Substitutions in a nanobody directed at a MarR-type protein

The target is an HTH marR-type domain-containing protein from Actinomycetes.

Target sequence: MRGTSLTEAQRRVLAVLSHGGLLSIDQISRDAELTRLRARTIVSALRGRGLVAPGVGIGSGRYRITSSGLARARVRAA

Starting nanobody, numbered sequentially along the chain: DVQLQESGGGLVQAGGSLRLSCAASGSWSDFLLTGWWRQAPGKEREFVARIARDGSLYLADSVKGRFTISIDSAENTLALQMNRLKPEDTAVYYCFAIRDYQYWGQGTQVTVSS

Computed backbone of the complex, before any changes:
């Protein structure tokens, strides 16, 4: 996949989820300062890469970081 | 570029308290998200606490009721107040901040003796 590095917005969403708990799109968009549409799009992209997973129950609307996502969220500043 | 520096770590007896501080080269009000992670010997980094720009707080279950996170705008520092410390709190504590990139400090050692 071309451009496999994370965008700044994607890193913000991972950082918001890095506490390991479940958050809804509304909570993610608020904490990452994104529109709901952008947050939904970013979460979908991160799910496709295995960095975020939905919570228990189909349609719960909540998401958590995976172990792969957590590893990506730990990048030190350059 | 943002530089973060932790201070306040040290050796303390179980049941004691420590206050960690994190200074930034920029204003803390510029960050979307700030907080603390810790890493014990031989373990992965563990989330401790974070505060979002809107003031919402999240703390790990293992530290709820014992740790408090805050931003002191007068001192321009992020603080972690740690009370009723336990030996399992022994770790290197790192502050982090999110703005345009994800920034981490160098860490400060906290050692809790029984």
């Amino acid at each position: 996949m071309r451009g496999t590095s994370l965008t700044e917005a994607q890193r913000r969403v991972l950082a918001v989820l890095s506490h390991g708990g479940l958050l809804s799109i509304d909570q993610i968009s608020r904490d990452a300062e994104l529109t709901r549409l952008r947050a939904r799009t970013i979460v979908s992209a991160l799910r496709g890469r295995g960095l975020v997973a939905p919570g228990v129950g189909i349609g719960s609307g909540r998401y958590r970081i995976t172990s792969s996502g957590l590893a990506r969220a730990r990048v030190r500043a350059a | 570029d943002v530089q973060l520096q932790e201070s306040g770590g040290g050796l303390v007896q179980a049941g004691g308290s420590l206050r960690l501080s994190c200074a930034a080269s920029g204003s803390w009000s510029d960050f979307l998200l700030t907080g603390w992670w810790r890493q014990a010997p031989g373990k992965e980094r563990e989330f401790v606490a974070r505060i979002a720009r809107d003031g919402s707080l999240y703390l790990a279950d293992s530290v709820k009721g014992r740790f408090t996170i805050s931003i002191d705008s007068a001192e321009n520092t992020l603080a972690l107040q740690m009370n009723r410390l336990k030996p399992e709190d022994t770790a290197v504590y790192y502050c982090f901040a999110i703005r345009d990139y994800q920034y981490w400090g160098q860490g400060t050692q906290v050692t809790v003796s029984s």

All structures and outcomes are computed by a prediction model, and none is confirmed by experiment.

(1) L33Y, in CDR1 of the nanobody, scores below the starting design, which is the initial baseline. L33 rests against target V16, whereas the tyrosine mutant cannot be placed on the target with confidence. Leucine probably suits this small nonpolar surface better than a bulkier ring with a polar tip.

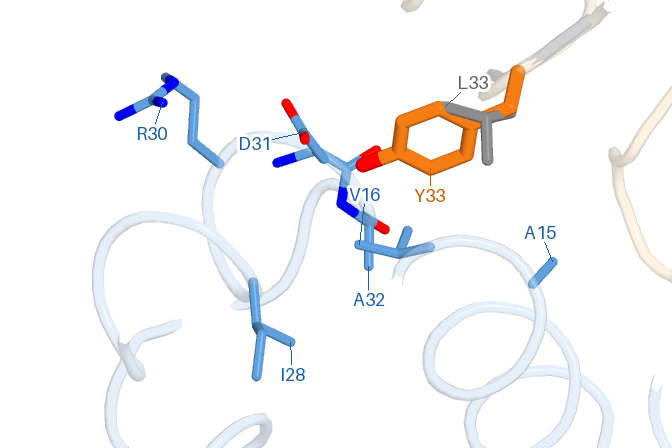
L33Y overlaid on the baseline pose near target A15, V16 and D31, with the old side chain in gray, the new one in orange and target residues in blue. Each close-up shows one of several predicted models, with close polar atoms joined by dashes; the text follows the consensus of the predictions, so the two can differ.

(2) With R50Q in CDR2, computed binding goes down. R50 forms a salt bridge with target D31 and a hydrogen bond to the backbone of target V16. The mutant has no reliable binding mode, perhaps because the shorter, neutral glutamine gives up these contacts without compensation in this design.

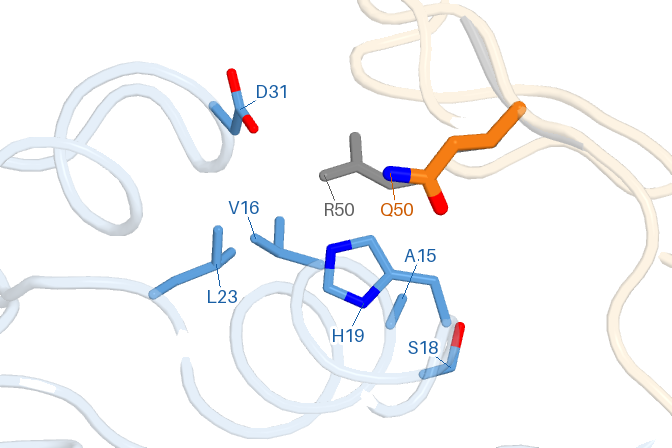
R50Q overlaid on the baseline pose, with target V16, H19 and D31.

(3) The CDR2 mutant R53Y is expected to be a weaker binder. R53 pairs with target E33 in a salt bridge, and with tyrosine the model finds no convincing complex. A positive side chain appears to be the better partner for this acidic residue.

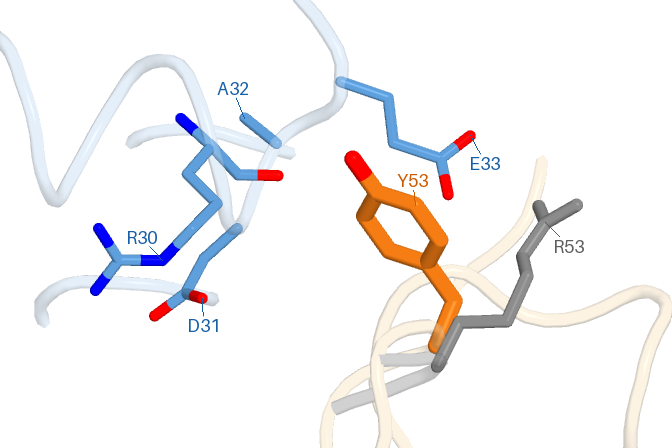
R53Y superimposed on the baseline pose beside target residues R30 to E33.

(4) R50G is less likely to bind, by the model. Glycine removes the whole side chain that reaches target V16 and D31, and the nanobody's placement becomes uncertain. Added backbone flexibility may compound the loss.

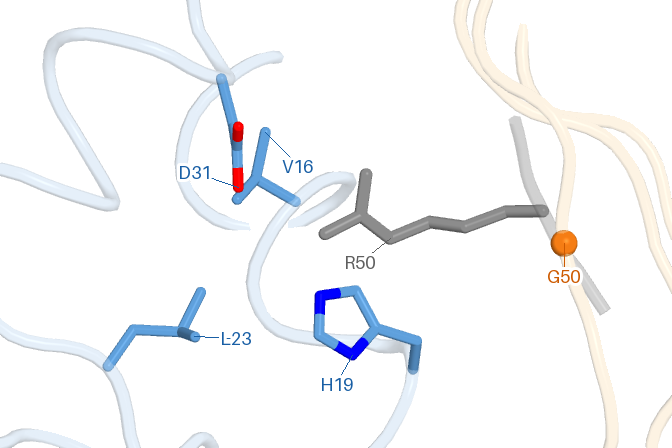
R50G with target V16, H19, L23 and D31.

(5) Predicted binding is also weaker for R50S. Serine can form hydrogen bonds, but it is probably too short to reach arginine's partners, target V16 and D31, and it offers little packing surface instead. No dependable pose emerges, and R50 stays.

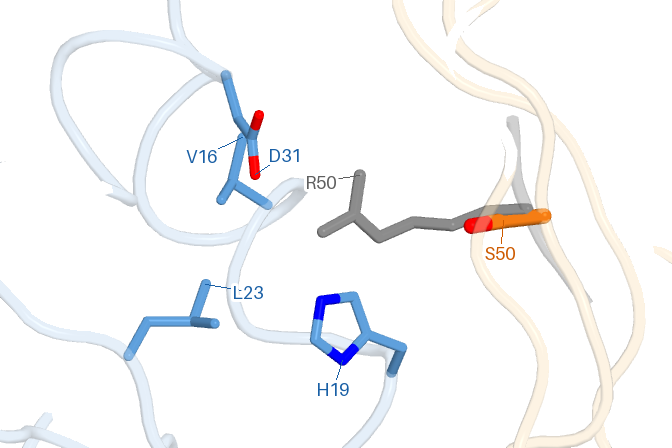
R50S near target V16, H19 and D31.

(6) A52L, in CDR2, scores below the baseline. A52 only grazes target D31, and the leucine mutant is not docked with any certainty. There may be too little room for a branched hydrocarbon next to that carboxylate.

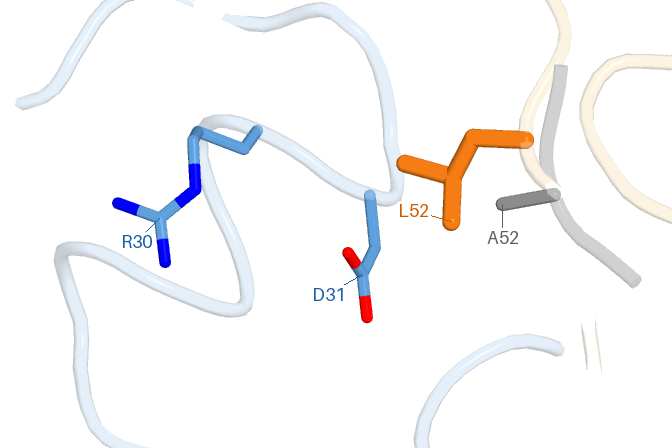
A52L beside target R30 and D31.

(7) Computed binding goes down with L32Q in CDR1. L32 lies against target R12 and E33, while the mutant yields no trustworthy arrangement. Charged side chains have nonpolar stems, which leucine plausibly covers better than glutamine does.

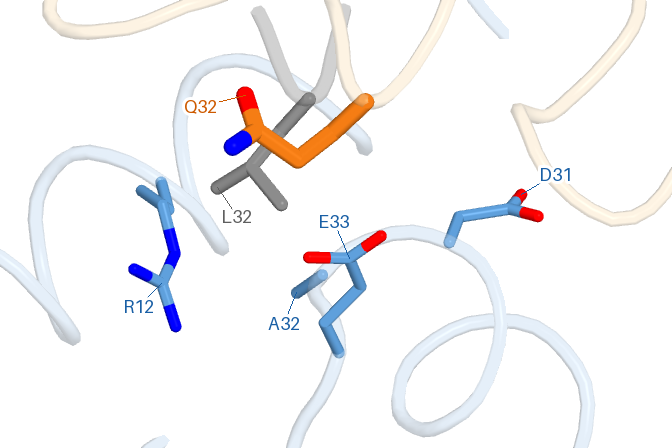
L32Q with target R12, A32 and E33.

(8) D100K, in CDR3, leaves predicted binding about the same. D100 has no consistent partner, and K100 only brushes target E8; elsewhere, nanobody L33 gains contact with target H19. The opposite charges seem to meet too loosely to matter, and the starting design remains the baseline.

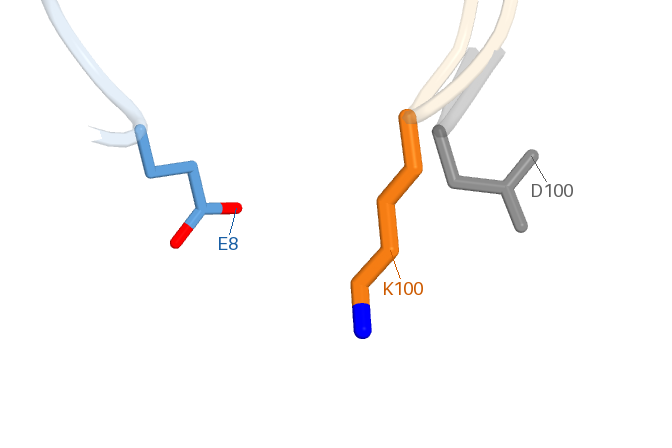
D100K near target E8, with the baseline nanobody overlaid on the mutant pose.

(9) The double mutant S56G and Q102E is expected to be a stronger binder. In CDR2, position 56 has only marginal contact with target D31 before and after. In CDR3, Q102 hydrogen-bonds to the backbone of target A73, whereas E102 bonds to target H19. The pose shifts, bringing nanobody L32, L33 and A52 against target A32, H19 and D31, respectively. A carboxylate is a good acceptor for histidine, and glycine may help CDR2 settle, but the two effects cannot be separated. Both substitutions enter the baseline.

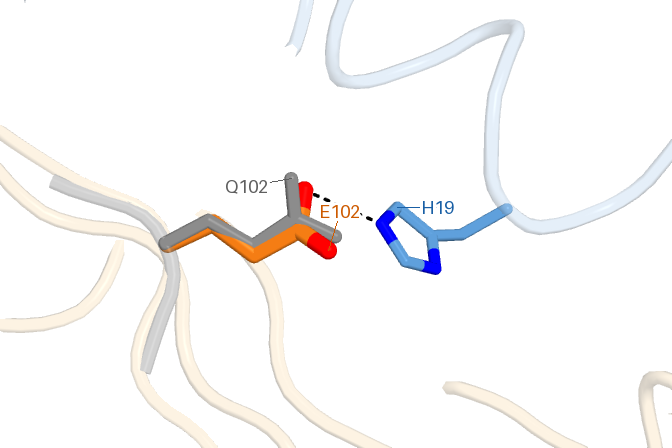
Q102E and target H19, with the previous nanobody overlaid on the new pose.

(10) With D54S in CDR2, computed binding goes up. D54 leans on target R30 but holds its negative charge close to target D31. Serine keeps the former contact and hydrogen-bonds to the aspartate. Relief of charge repulsion is a likely reason for the gain, and S54 is carried forward.

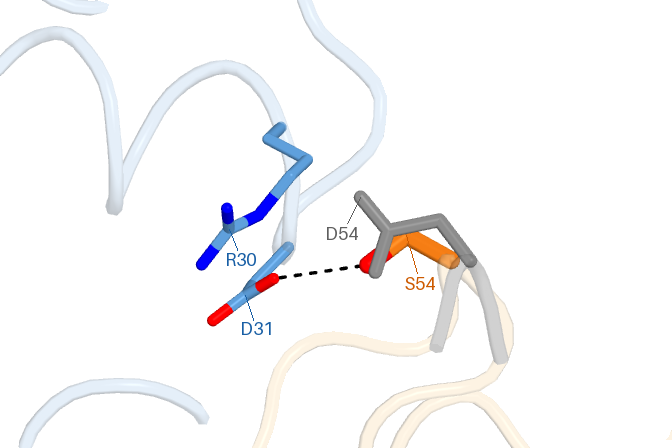
D54S next to target R30 and D31.

(11) The CDR3 mutant I98H is more likely to bind, by the model, and becomes the baseline. Isoleucine and histidine both sit against target A15, so the contacts do not explain the improvement.

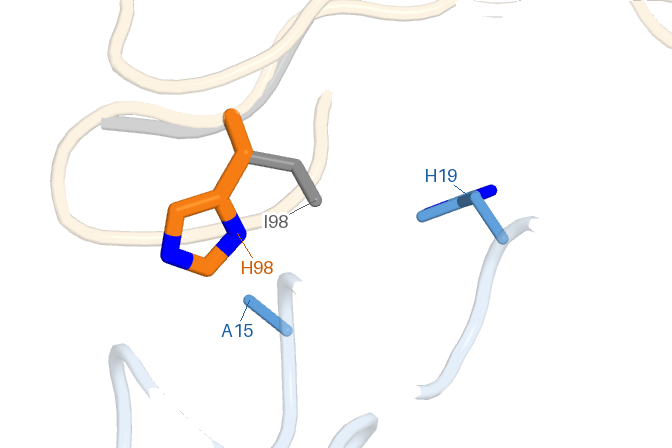
I98H with target A15 and H19.

(12) S54G scores about level with the baseline. Glycine loses serine's packing against target R30 and its hydrogen bond to target D31, with no evident penalty. This suggests that D54S helps mainly by removing the aspartate, and that the added bond is dispensable. S54 is retained.

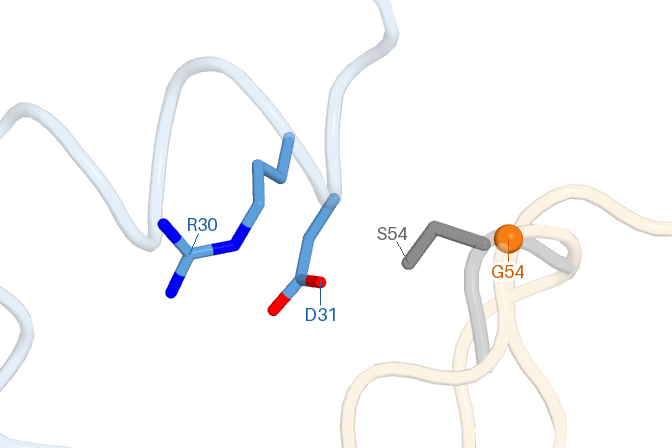
S54G beside target R30 and D31.

(13) Predicted binding is essentially unchanged by R50L. In this baseline, R50 lies against target H19, bonds to its backbone and forms the salt bridge with target D31; leucine keeps only the packing. Nanobody Y58 now contacts target H19 and hydrogen-bonds to target D31, and nanobody H98 reaches target R11. Meanwhile, framework residues W37 and F47 lose their contacts with target H19 and G20, respectively. Leucine's nonpolar bulk and these rearrangements may offset the missing salt bridge. Because glutamine, glycine and serine are tested only in the starting design, the improved baseline could also account for the tolerance. R50 is kept.

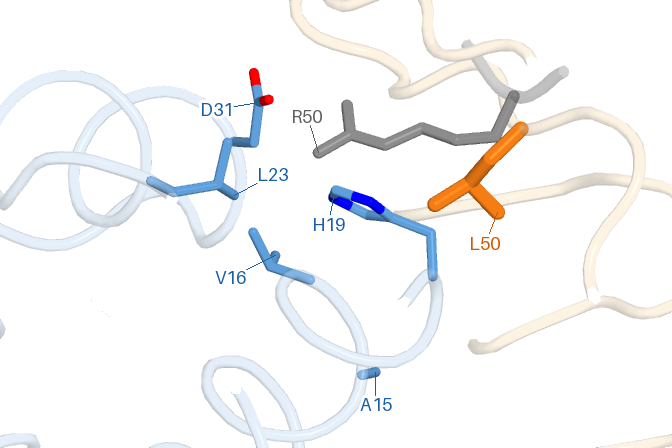
R50L among target V16, H19, L23 and D31.

(14) Y101D, in CDR3, makes no clear difference to computed binding. Like tyrosine, aspartate lies alongside target R76, and it adds a salt bridge to that residue and a hydrogen bond to the backbone of target A77. Nanobody Y58 also meets target G21. However, target R76 loses its salt bridge with nanobody D1 and its hydrogen bond with nanobody Y103. The arginine seems merely to exchange partners, and the substitution is not adopted.

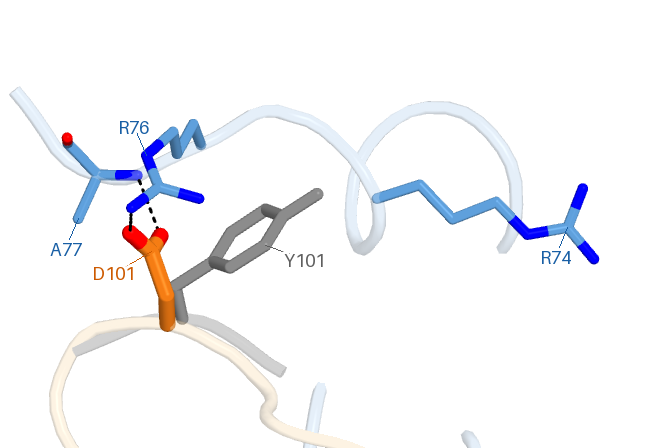
Y101D with target R74, R76 and A77.

(15) The triple mutant Y58V, D100R and Y101T scores above the baseline and replaces it. In CDR2, Y58 contacts target G20 and L23 and hydrogen-bonds to target Q27 and the target L22 backbone, whereas valine keeps only the glycine contact. R100 skims target E8, where D100 has no steady partner, and T101 retains just a trace of tyrosine's contact with target R76. Nanobody D1 and Y103 lose their bonds to that arginine, and nanobody R50 moves its backbone hydrogen bond from target H19 to V16. These changes are mostly losses and do not readily explain the gain, nor can any one substitution be credited.

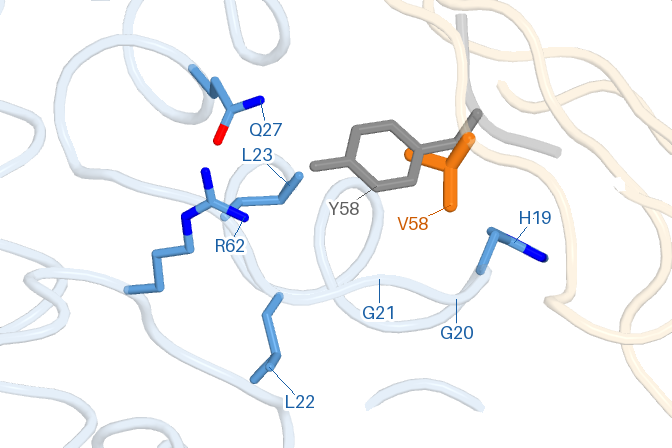
Y58V near target G20, L22, L23 and Q27.

(16) Combining L32F, L33D and R53K makes predicted binding far weaker. L32 nestles against target R12, A32 and E33, but F32 finds no stable contact. L33 covers target A15 and V16, whereas D33 turns to target H19 and hydrogen-bonds with it. K53 keeps only a faint contact with target E33 in place of arginine's salt bridge. In the shifted pose, nanobody W37 loses its hydrogen bond to target H19, and nanobody R50 and A52 lose their hold on target D31. New contacts from nanobody W37, F47 and R50 to the target's H19 to G21 loop do not compensate. Placing a charge by a nonpolar patch is a plausible cause, although all three substitutions may contribute. None is kept.

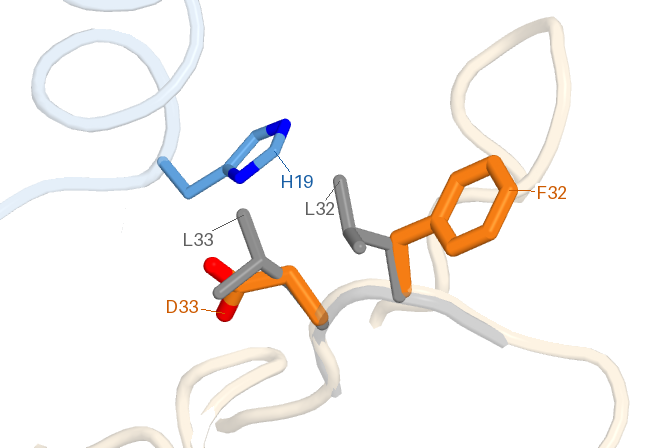
L33D and L32F with target H19, the baseline nanobody overlaid on the mutant pose.

The best design is mutant 15, which carries D54S, S56G, Y58V, I98H, D100R, Y101T and Q102E. It scores far above the starting nanobody, and its interface is predicted with confidence.

Final sequence: DVQLQESGGGLVQAGGSLRLSCAASGSWSDFLLTGWWRQAPGKEREFVARIARSGGLVLADSVKGRFTISIDSAENTLALQMNRLKPEDTAVYYCFAHRRTEYWGQGTQVTVSS

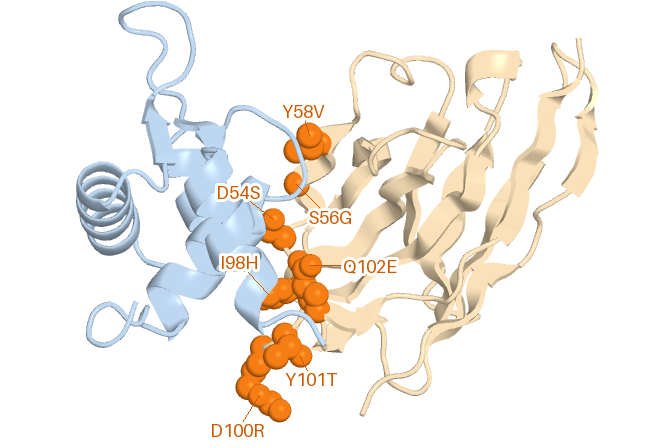
The final complex, with the target in pale blue, the nanobody in pale orange and side chains that differ from the start as orange spheres.

The predictions favor a binder that engages a helical surface, an acidic stretch and a histidine-bearing loop on this target. On the helical surface they favor aliphatic side chains from CDR1, with L33 over target A15 and V16, and L32 extending from target R12 to A32 and E33. Along the acidic stretch they favor R53 opposite target E33, and a small A52 and a small, uncharged residue at position 54 beside target D31. Nanobody R50 also pairs with that aspartate, although leucine is tolerated there in an improved design.

In the loop, target H19 is enclosed by nanobody W37, F47, R50 and F96, with hydrogen bonds to W37 and E102, which suggests a preference for aromatic surfaces combined with polar partners. Nearby, histidine is preferred to isoleucine at nanobody position 98. E102 is supported only together with G56, and V58, R100 and T101 only as a set.

The predictions argue against aromatic or polar replacements for the CDR1 leucines, tyrosine at 53, added bulk at 52, a negative charge at 54, and glycine or shorter polar residues at 50, at least in the backgrounds tested. Charges added singly near target E8 or R76 bring no clear gain in computed binding.